# Designing a minibinder for a HeH/LEM domain-containing protein

The target is a HeH/LEM domain-containing protein from Lactobacillales, possibly just one domain of it. Its site includes an exposed strand edge, which pairs with the fourth strand of a 74-residue minibinder, and surrounding helices and loops that mix hydrophobic and charged side chains.

Target sequence: MPKYTANITFKGLKENRIYEVGEEFEMTEDRAKELIANIKKDHGVTVVFTPVEEDTDPTEEVATEDEPIEEPDFTTYKVQELKDYLDSVDIEYDSKATKAELIKLAEG

Starting binder sequence: SRRMLYERLYRRARRNPEKIIRIGKATLYIIRFKGRVIGVFVSDKEDADVAYLMIEGETEKEVEAAIRALVEAQ

Folding the sequences together gives this model.
Amino acid sequence: MPKYTANITFKGLKENRIYEVGEEFEMTEDRAKELIANIKKDHGVTVVFTPVEEDTDPTEEVATEDEPIEEPDFTTYKVQELKDYLDSVDIEYDSKATKAELIKLAEG
Amino acid sequence: SRRMLYERLYRRARRNPEKIIRIGKATLYIIRFKGRVIGVFVSDKEDADVAYLMIEGETEKEVEAAIRALVEAQ
Repeated sequence: MPKYTANITFKGLKENRIYEVGEEFEMTEDRAKELIANIKKDHGVTVVFTPVEEDTDPTEEVATEDEPIEEPDFTTYKVQELKDYLDSVDIEYDSKATKAELIKLAEG
Repeated sequence: SRRMLYERLYRRARRNPEKIIRIGKATLYIIRFKGRVIGVFVSDKEDADVAYLMIEGETEKEVEAAIRALVEAQ
């Protein structure tokens, strides 16, 4: 299966996956052509990803496939868990913030 | 965890963009995050293949320049 490198971060809806700039991913040639054409038609943007033509190591699927991400129910999180989450997504918060305030920040 | 960040930035761009800019055929929703500027392309089509694309830079001009290169690379 051909490999590509993303030149821009995008979310493919059929794949339900986010491709981060610089990430390598596999996609059938037919799907890649369709996706490129649709992006150009919808946004006029080209060169969203480019083929990788180098031989790759044997297929490594570990950690390369994104799992579907469900939105967490932040009301069930403890205060410390909310702070850990906000740290992981680089959102600042007041160390004295209430749980409700932390939930608001996590939800965006 | 970076995926959750992108989903949140997308929702913010849709709900409350700082501004909306047109570059050629592209329409960008501009938001700011941690001192960086993020330009988000969003599709409103029900049968779209891509929910969004994101480009970030230190300034709005850097983001605009990057987008112009992608739009004009034909």

All structures and binding effects here are computed, not measured. Each step mutates the working design, meaning the best binder so far. Residues belong to the binder unless introduced as the target's.

## 1. Ala48Ser and Tyr52Trp

Loop residue Ala48 grazes target Leu13. Tyr52, on the fourth strand, rests against target Lys11 and pairs with its backbone. Do these mutations compromise binding relative to the starting design?

Result: No, predicted binding improves, and both are kept. Ser48 hydrogen-bonds to target Asp42, while Trp52 retains the backbone pairing and spreads over target Thr9, Phe10, Lys11 and Ile18. The broader ring, the new hydrogen bond or both could be responsible.

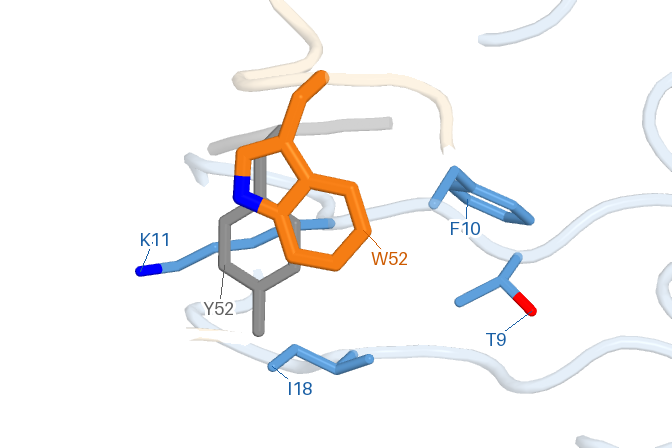
Tyr52Trp, with the old side chain in gray, the new one in orange, and target Thr9, Phe10, Lys11 and Ile18 in blue. Each close-up shows one of several predicted models, with close polar atoms joined by dashes; the discussion ignores those that don't recur across predictions.

## 2. Tyr6Glu, Lys45Tyr and Ala51Gly

Tyr6, in the first helix, touches target Thr9 and Ile18 and hydrogen-bonds to target Glu20. Loop residue Lys45 meets target Asp42, and fourth-strand Ala51 meets target Lys11 and Leu13. How would binding shift with these mutations?

Result: It is predicted not to shift, so the working design stays. Glu6 still touches target Ile18 but brings a like charge near target Glu20. Tyr45 remains against target Asp42, and Gly51 preserves backbone pairing with target Lys11, which may cushion the changes.

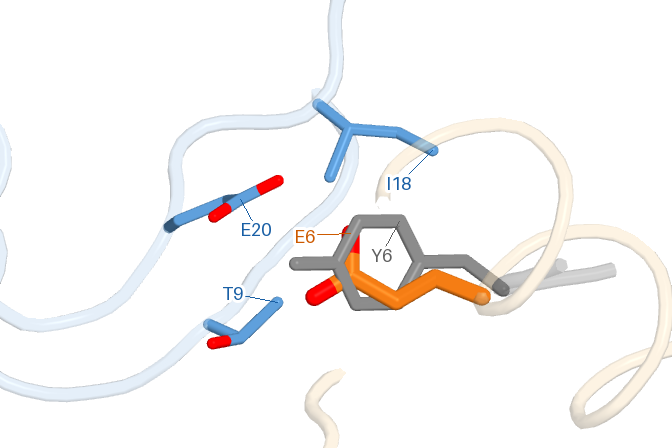
Tyr6Glu beside target Thr9, Ile18 and Glu20.

## 3. Ser1His and Leu53Phe

Ser1 touches target Glu67, and fourth-strand Leu53 nestles among target Ile8, Phe10, His43 and Val45. Will the target be bound less tightly after these mutations?

Result: No, about equally tightly in the prediction, and neither is kept. His1 has no lasting contact. Phe53 trades target Val45 for target Ile39 and Val48, suggesting that this hydrophobic patch has room for a ring.

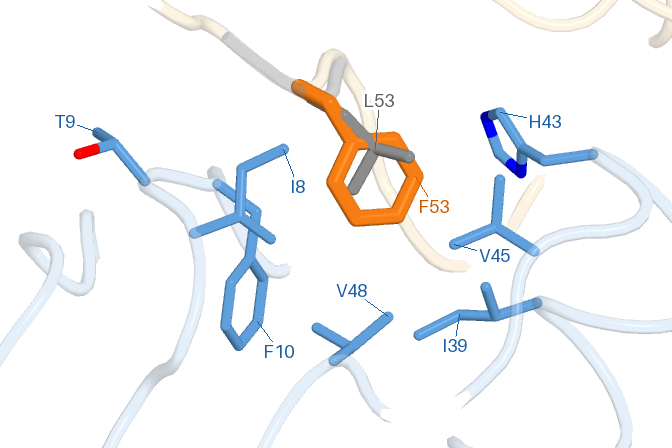
Leu53Phe among target Ile8, Phe10, Ile39, His43, Val45 and Val48.

## 4. Arg12Lys, Lys25His and Asp49Asn

First-helix Arg12 has no stable target partner, and loop residue Lys25 skims target Lys41 and Asp42. Asp49, in another loop, forms a salt bridge with target Arg31, pairs with target Leu13's backbone and contacts target Leu35 and Asn38. Is binding increased, decreased or unchanged?

Result: Essentially unchanged, as computed, so none is adopted. Asn49 keeps the backbone pairing and hydrogen-bonds to target Arg31, perhaps compensating for the lost salt bridge. Lys12 and His25 remain peripheral.

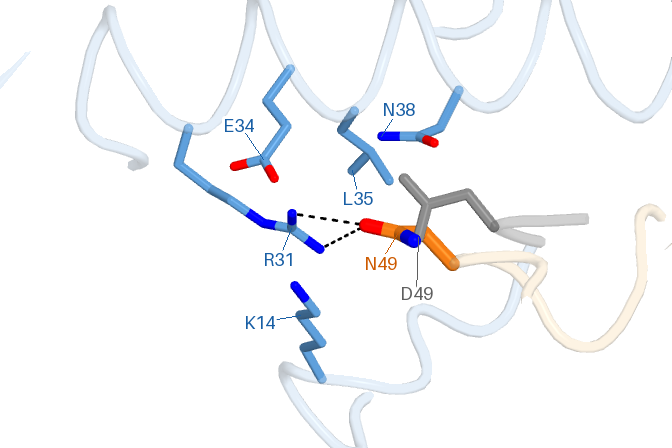
Asp49Asn near target Arg31, Glu34, Leu35 and Asn38.

## 5. Leu53Val

This mutation shortens the side chain lying among target Ile8, Phe10, His43 and Val45. Is it true or false that the variant and the working design bind about equally?

Result: True, according to the prediction, and leucine stays. Val53 reaches only target Ile8, so filling the whole patch appears unnecessary.

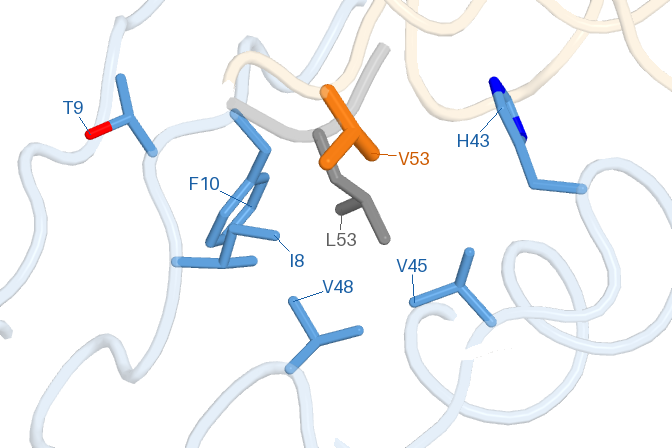
Leu53Val with target Ile8, Phe10, His43 and Val45.

## 6. Ala51Asp

Ala51 pairs with target Lys11's backbone and lies against target Lys11 and Leu13. Does aspartate here compromise binding?

Result: Yes, predicted binding weakens, and the mutation is dropped. Asp51 keeps the pairing and gains a salt bridge with target Lys11, but loses target Leu13. The bridge may not repay the cost of drawing a charge partly out of water, and aspartate generally suits strands poorly.

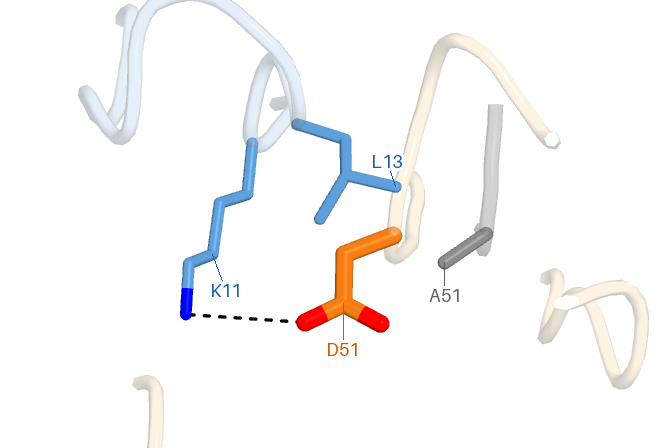
Ala51Asp beside target Lys11 and Leu13.

## 7. Tyr6Met, Phe41Ile and Ile55Met

Tyr6 contacts target Thr9, Ile18 and Glu20. Third-strand Phe41 leans on target His43 and Val45, and fourth-strand Ile55 on target Ile8. How would binding shift if the binder took on all three mutations?

Result: No real shift is expected, and the working design stands. Met6 touches target Ile18 and Glu20 without tyrosine's hydrogen bond, Ile41 keeps target His43, and Met55 keeps target Ile8. These hydrophobic replacements seem to preserve enough of the fit.

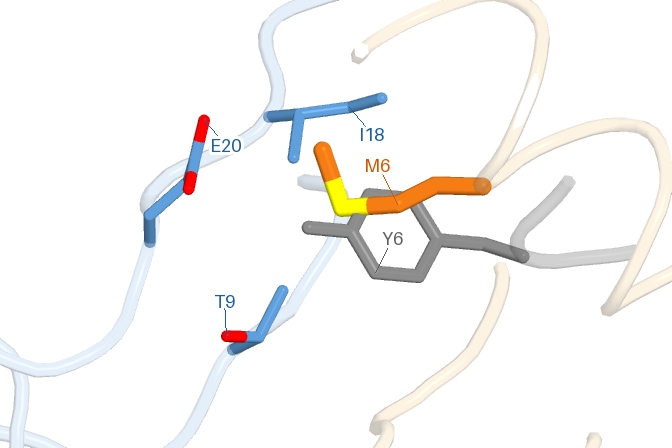
Tyr6Met next to target Thr9, Ile18 and Glu20.

## 8. Arg8Phe and Ala51Thr

First-helix Arg8 touches target Ile91 and hydrogen-bonds to target Ala106's backbone. Ala51 sits against target Lys11 and Leu13. Will the target be bound less tightly after these mutations?

Result: No, it is predicted to be bound more tightly, and both carry forward. Phe8 settles against target Tyr85, Val89 and Ile91, a hydrophobic surface suited to an aromatic ring. Thr51 keeps the pairing with target Lys11. Like aspartate, it loses target Leu13, but its branched, uncharged side chain favors strands. Either mutation could supply the gain.

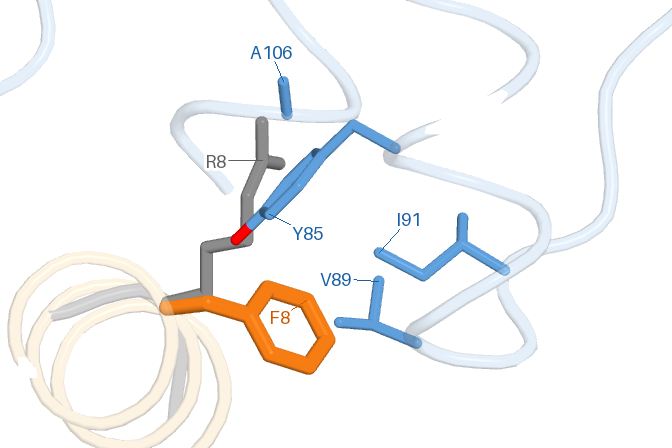
Arg8Phe with target Tyr85, Val89, Ile91 and Ala106, the old binder superimposed on the new pose.

## 9. Lys25Arg

Lys25 now rests against target Lys41 and Asp42, hydrogen-bonding to the former's backbone. With arginine here, is binding increased, decreased or unchanged?

Result: Predicted binding is about unchanged, so lysine stays. Arg25 makes the same backbone hydrogen bond, suggesting that either long, positive side chain serves.

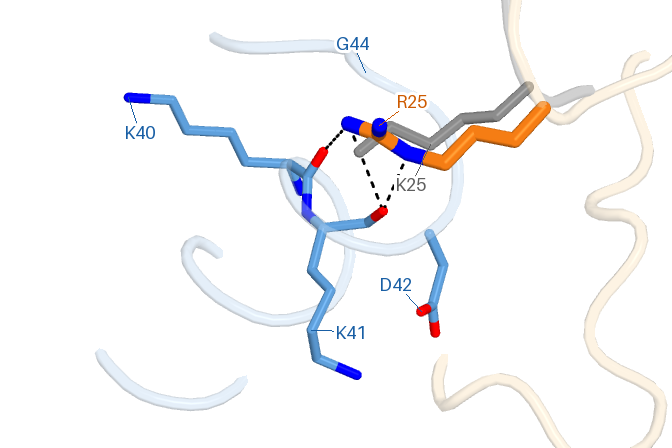
Lys25Arg near target Lys40, Lys41, Asp42 and Gly44, the old binder superimposed on the new pose.

## 10. Glu7Pro and Asp49Asn

First-helix Glu7 forms a salt bridge with target Lys11 and lies near the like-charged target Glu71. Asp49 forms its own bridge with target Arg31. True or false: does this variant bind about as well as the working design?

Result: False; modelled binding is worse, and both are discarded. Pro7 touches target Ile18, Asn49 hydrogen-bonds to target Arg31, and the bridges disappear. Since Asp49Asn is tolerated in step 4, suspicion falls on proline, which tends to disrupt helices, though its effect is not isolated.

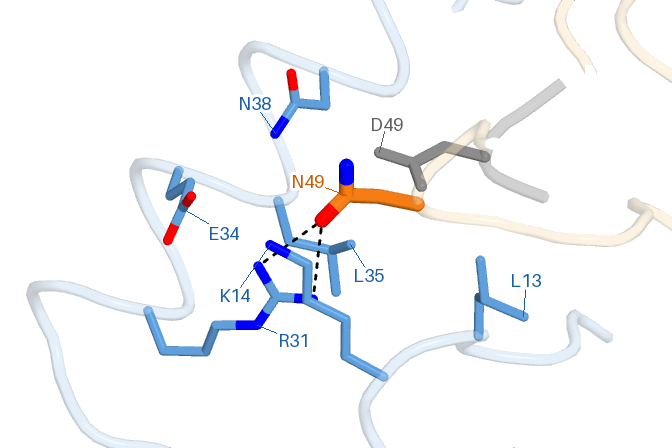
Asp49Asn with target Leu13, Arg31, Glu34, Leu35 and Asn38.

## 11. Asp47Asn and Ile67Leu

Loop residue Asp47 only brushes target Leu13, as second-helix Ile67 does target Ile8. Do these mutations compromise binding relative to the working design?

Result: Yes, in the prediction they do, and neither is retained. The binder shifts on the target, and neither new side chain holds a persistent contact. The local contacts do not explain the loss.

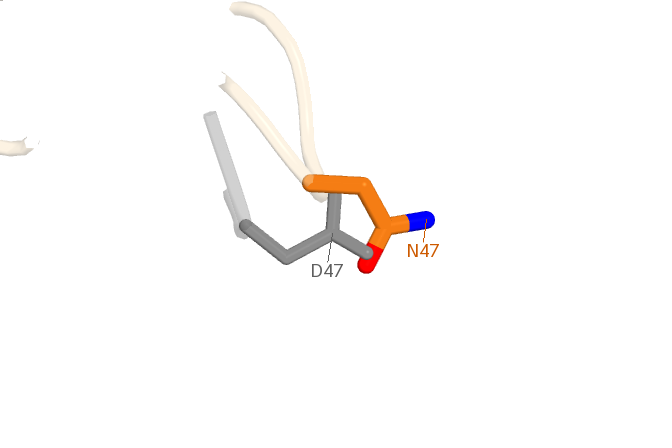
Asp47Asn, with the old binder superimposed on the new pose and no target residue close enough to draw.

## 12. Lys25Arg, Ile55Thr and Gly57Arg

Lys25 contacts target Lys41 and Asp42, Ile55 touches target Ile8, and loop residue Gly57 has no regular target partner. How would binding shift with these mutations?

Result: It is predicted to strengthen, and all three join the working design. Thr55 hydrogen-bonds to target Asp66, while Arg57 forms a salt bridge with that residue and lies against target Glu65. Arg25 keeps lysine's contacts and makes little difference alone in step 9, so the gain probably comes from giving this acidic target loop polar and positive partners.

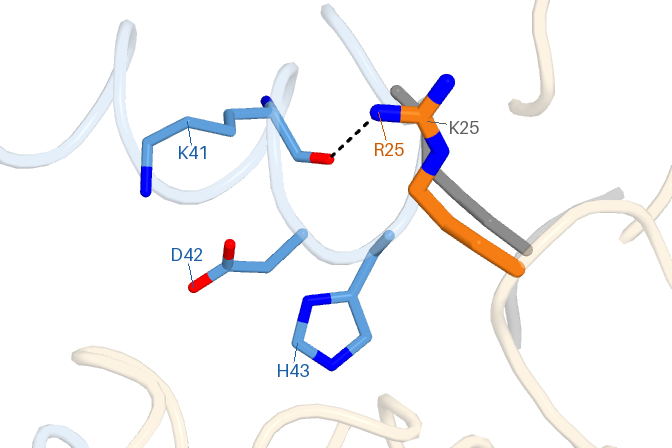
Lys25Arg beside target Lys41, Asp42 and His43, the old binder superimposed on the new pose.

## 13. Leu5Trp

First-helix Leu5, originally against target Val89, now touches target Ile69 and Glu71. Will the target be bound less tightly with tryptophan here?

Result: No, more tightly, as modelled, and the mutation is kept. Trp5 lies against target Glu70, Glu71, Pro72 and Tyr85 and hydrogen-bonds to the backbone of target Ile69 and Glu70. Nearby, Arg2 gains a salt bridge with target Glu70. This gain traces to one mutation, plausibly because tryptophan offers both a broad surface and a hydrogen-bond donor that leucine's side chain lacks.

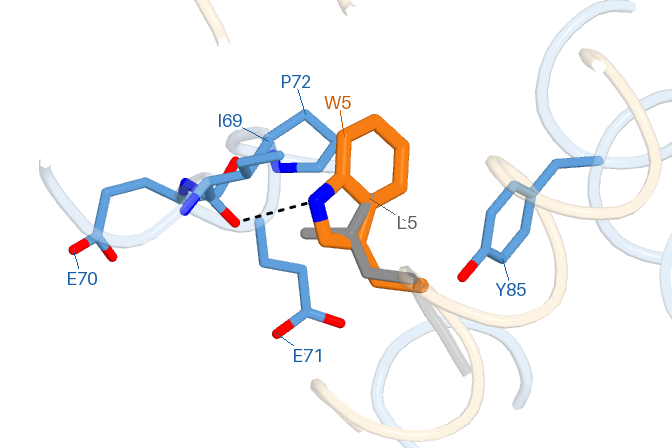
Leu5Trp among target Ile69, Glu70, Glu71, Pro72 and Tyr85.

## 14. Arg2Gln and Lys34Tyr

First-helix Arg2 forms salt bridges with target Glu20 and Glu70. Loop residue Lys34 bridges to target Glu81 and touches target Tyr77. Would you classify binding after these mutations as increased, decreased or unchanged?

Result: About unchanged in the prediction, and neither is adopted. Gln2 hydrogen-bonds to the backbone of target Ile69 and Glu71, while Tyr34 stays against target Tyr77 and hydrogen-bonds to target Glu81. Neutral polar contacts can apparently stand in for these bridges.

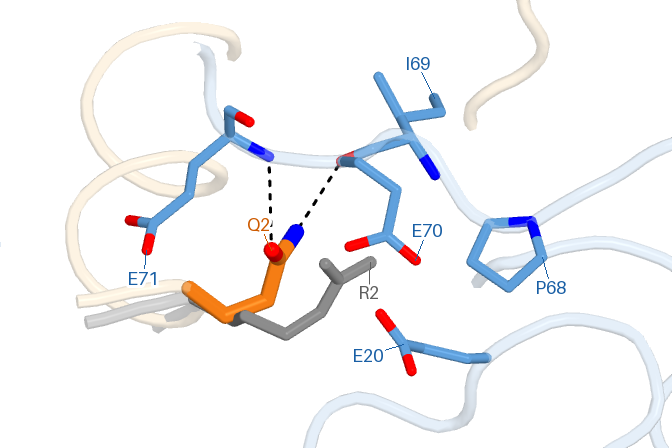
Arg2Gln near target Glu20, Ile69, Glu70 and Glu71.

## 15. Ser43Leu and Arg57Tyr

Third-strand Ser43 sits against target Asp42 and His43, its hydroxyl bonding to the former's backbone. Arg57 forms a salt bridge with target Asp66. Is it true or false that this variant and the working design bind about equally?

Result: False; predicted binding is far worse, and both are dropped. Leu43 touches target Ile39 and His43 but loses serine's hydrogen bonds. Tyr57 replaces the bridge to target Asp66 with a hydrogen bond. The cost could come from nonpolar bulk at position 43, lost charge at position 57, or both.

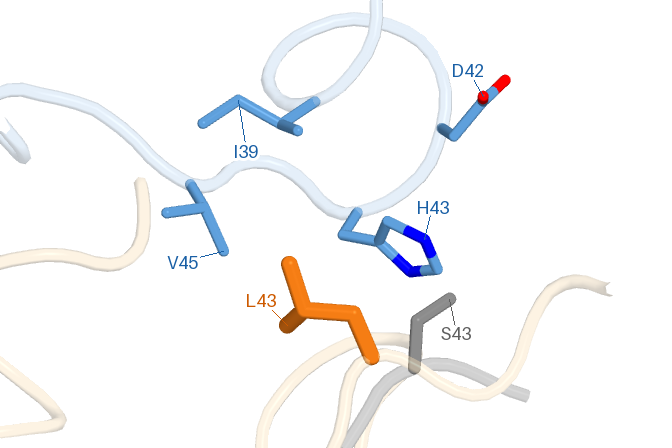
Ser43Leu with target Ile39, Asp42, His43 and Val45.

## 16. Trp5Tyr and Ser43His

Trp5 contacts target Tyr85 and the target loop from Ile69 to Pro72. Ser43 hydrogen-bonds with target Asp42 and His43. Do these mutations compromise binding?

Result: Yes, the computed loss is large, and the working design stays. Tyr5 keeps much of the surface contact but loses the hydrogen bonds to the loop's backbone. The binder's new His43 merely touches target Asp42. Replacing Ser43 again accompanies a steep decline, hinting that its small size and hydroxyl matter, although losing tryptophan could also account for it.

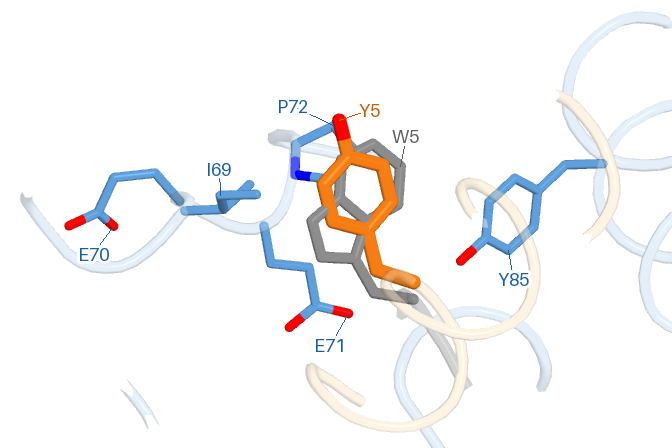
Trp5Tyr among target Ile69, Glu70, Glu71, Pro72 and Tyr85.

## 17. Lys34Arg and Ala73Met

Lys34 touches target Tyr77 and pairs its charge with target Glu81. Ala73, near the binder's C-terminus, grazes target Thr46 and Val47. How would binding shift with these mutations?

Result: It is expected to stay about level, so neither is kept. Arg34 preserves lysine's contacts and adds a hydrogen bond to target Thr76. Met73 touches target Val47 and bonds through its backbone to target Thr46. These additions may be too exposed to help.

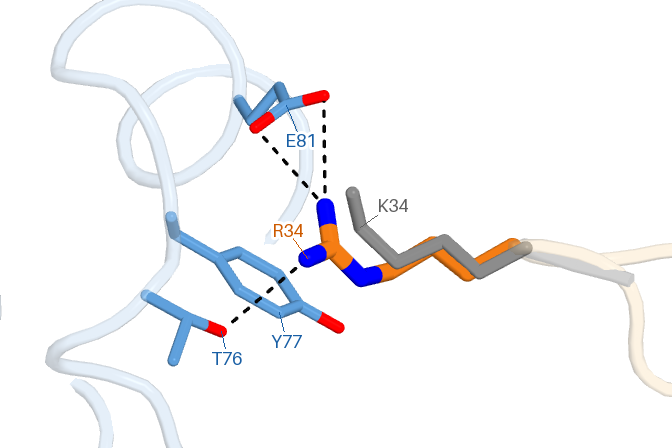
Lys34Arg beside target Thr76, Tyr77 and Glu81.

## 18. Phe8Met, Phe41Leu and Ser48Ala

Phe8 now rests against target Tyr85 and Ser88, Phe41 touches target His43, and Ser48 hydrogen-bonds to target Asp42. Will the target be bound less tightly after these mutations?

Result: Yes, far less tightly in the prediction, and all are discarded. Met8 retains only target Tyr85, Leu41 still meets target His43, and Ala48 touches target Asp42 without the hydrogen bond. Positions 8 and 48 both feature in earlier gains, making the lost ring and hydroxyl there plausible causes, but no mutation is isolated.

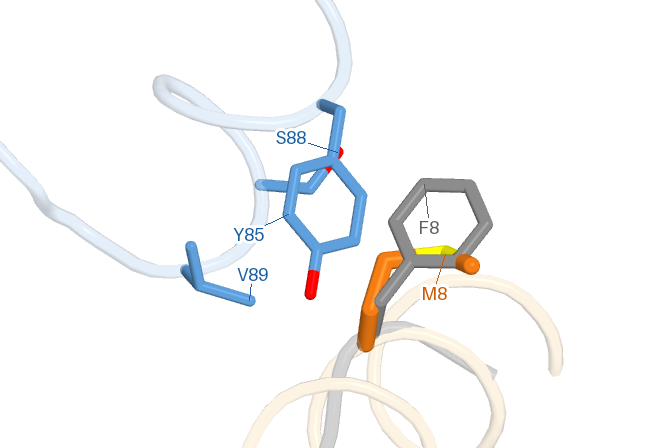
Phe8Met near target Tyr85, Ser88 and Val89.

## What this target wants from a binder

The best design overall comes from step 13 and is predicted to bind far better than the start, with a confidently modelled interface. It carries Leu5Trp, Arg8Phe, Lys25Arg, Ala48Ser, Ala51Thr, Tyr52Trp, Ile55Thr and Gly57Arg.

Final binder sequence: SRRMWYEFLYRRARRNPEKIIRIGRATLYIIRFKGRVIGVFVSDKEDSDVTWLMTERETEKEVEAAIRALVEAQ

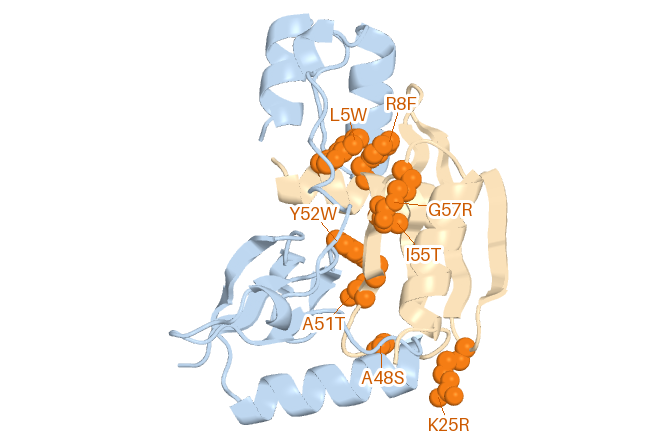
The whole final complex, with the target in pale blue, the binder in pale orange and side chains that differ from the start as orange spheres.

The predictions favor backbone pairing between binder residues 49 to 54 and target Thr9, Lys11 and Leu13, with an uncharged residue such as threonine at position 51 and tryptophan at 52. In the first helix, they favor tryptophan at position 5, between the target's acidic loop and its Tyr85, and phenylalanine at 8. They also favor serines at positions 43 and 48 facing target Asp42, and threonine at 55 with arginine at 57 facing target Asp66. Among these, only tryptophan at position 5 has a gain traced to it alone.

Position 53 tolerates hydrophobic side chains of several sizes, and positions 2, 25 and 34 accept other polar residues. The predictions disfavor aspartate at position 51. With less certainty, because those mutations come in combination, they also disfavor proline at 7, bulky residues at 43, Asp47Asn together with Ile67Leu, and giving up Trp5, Phe8, Ser48 or Arg57.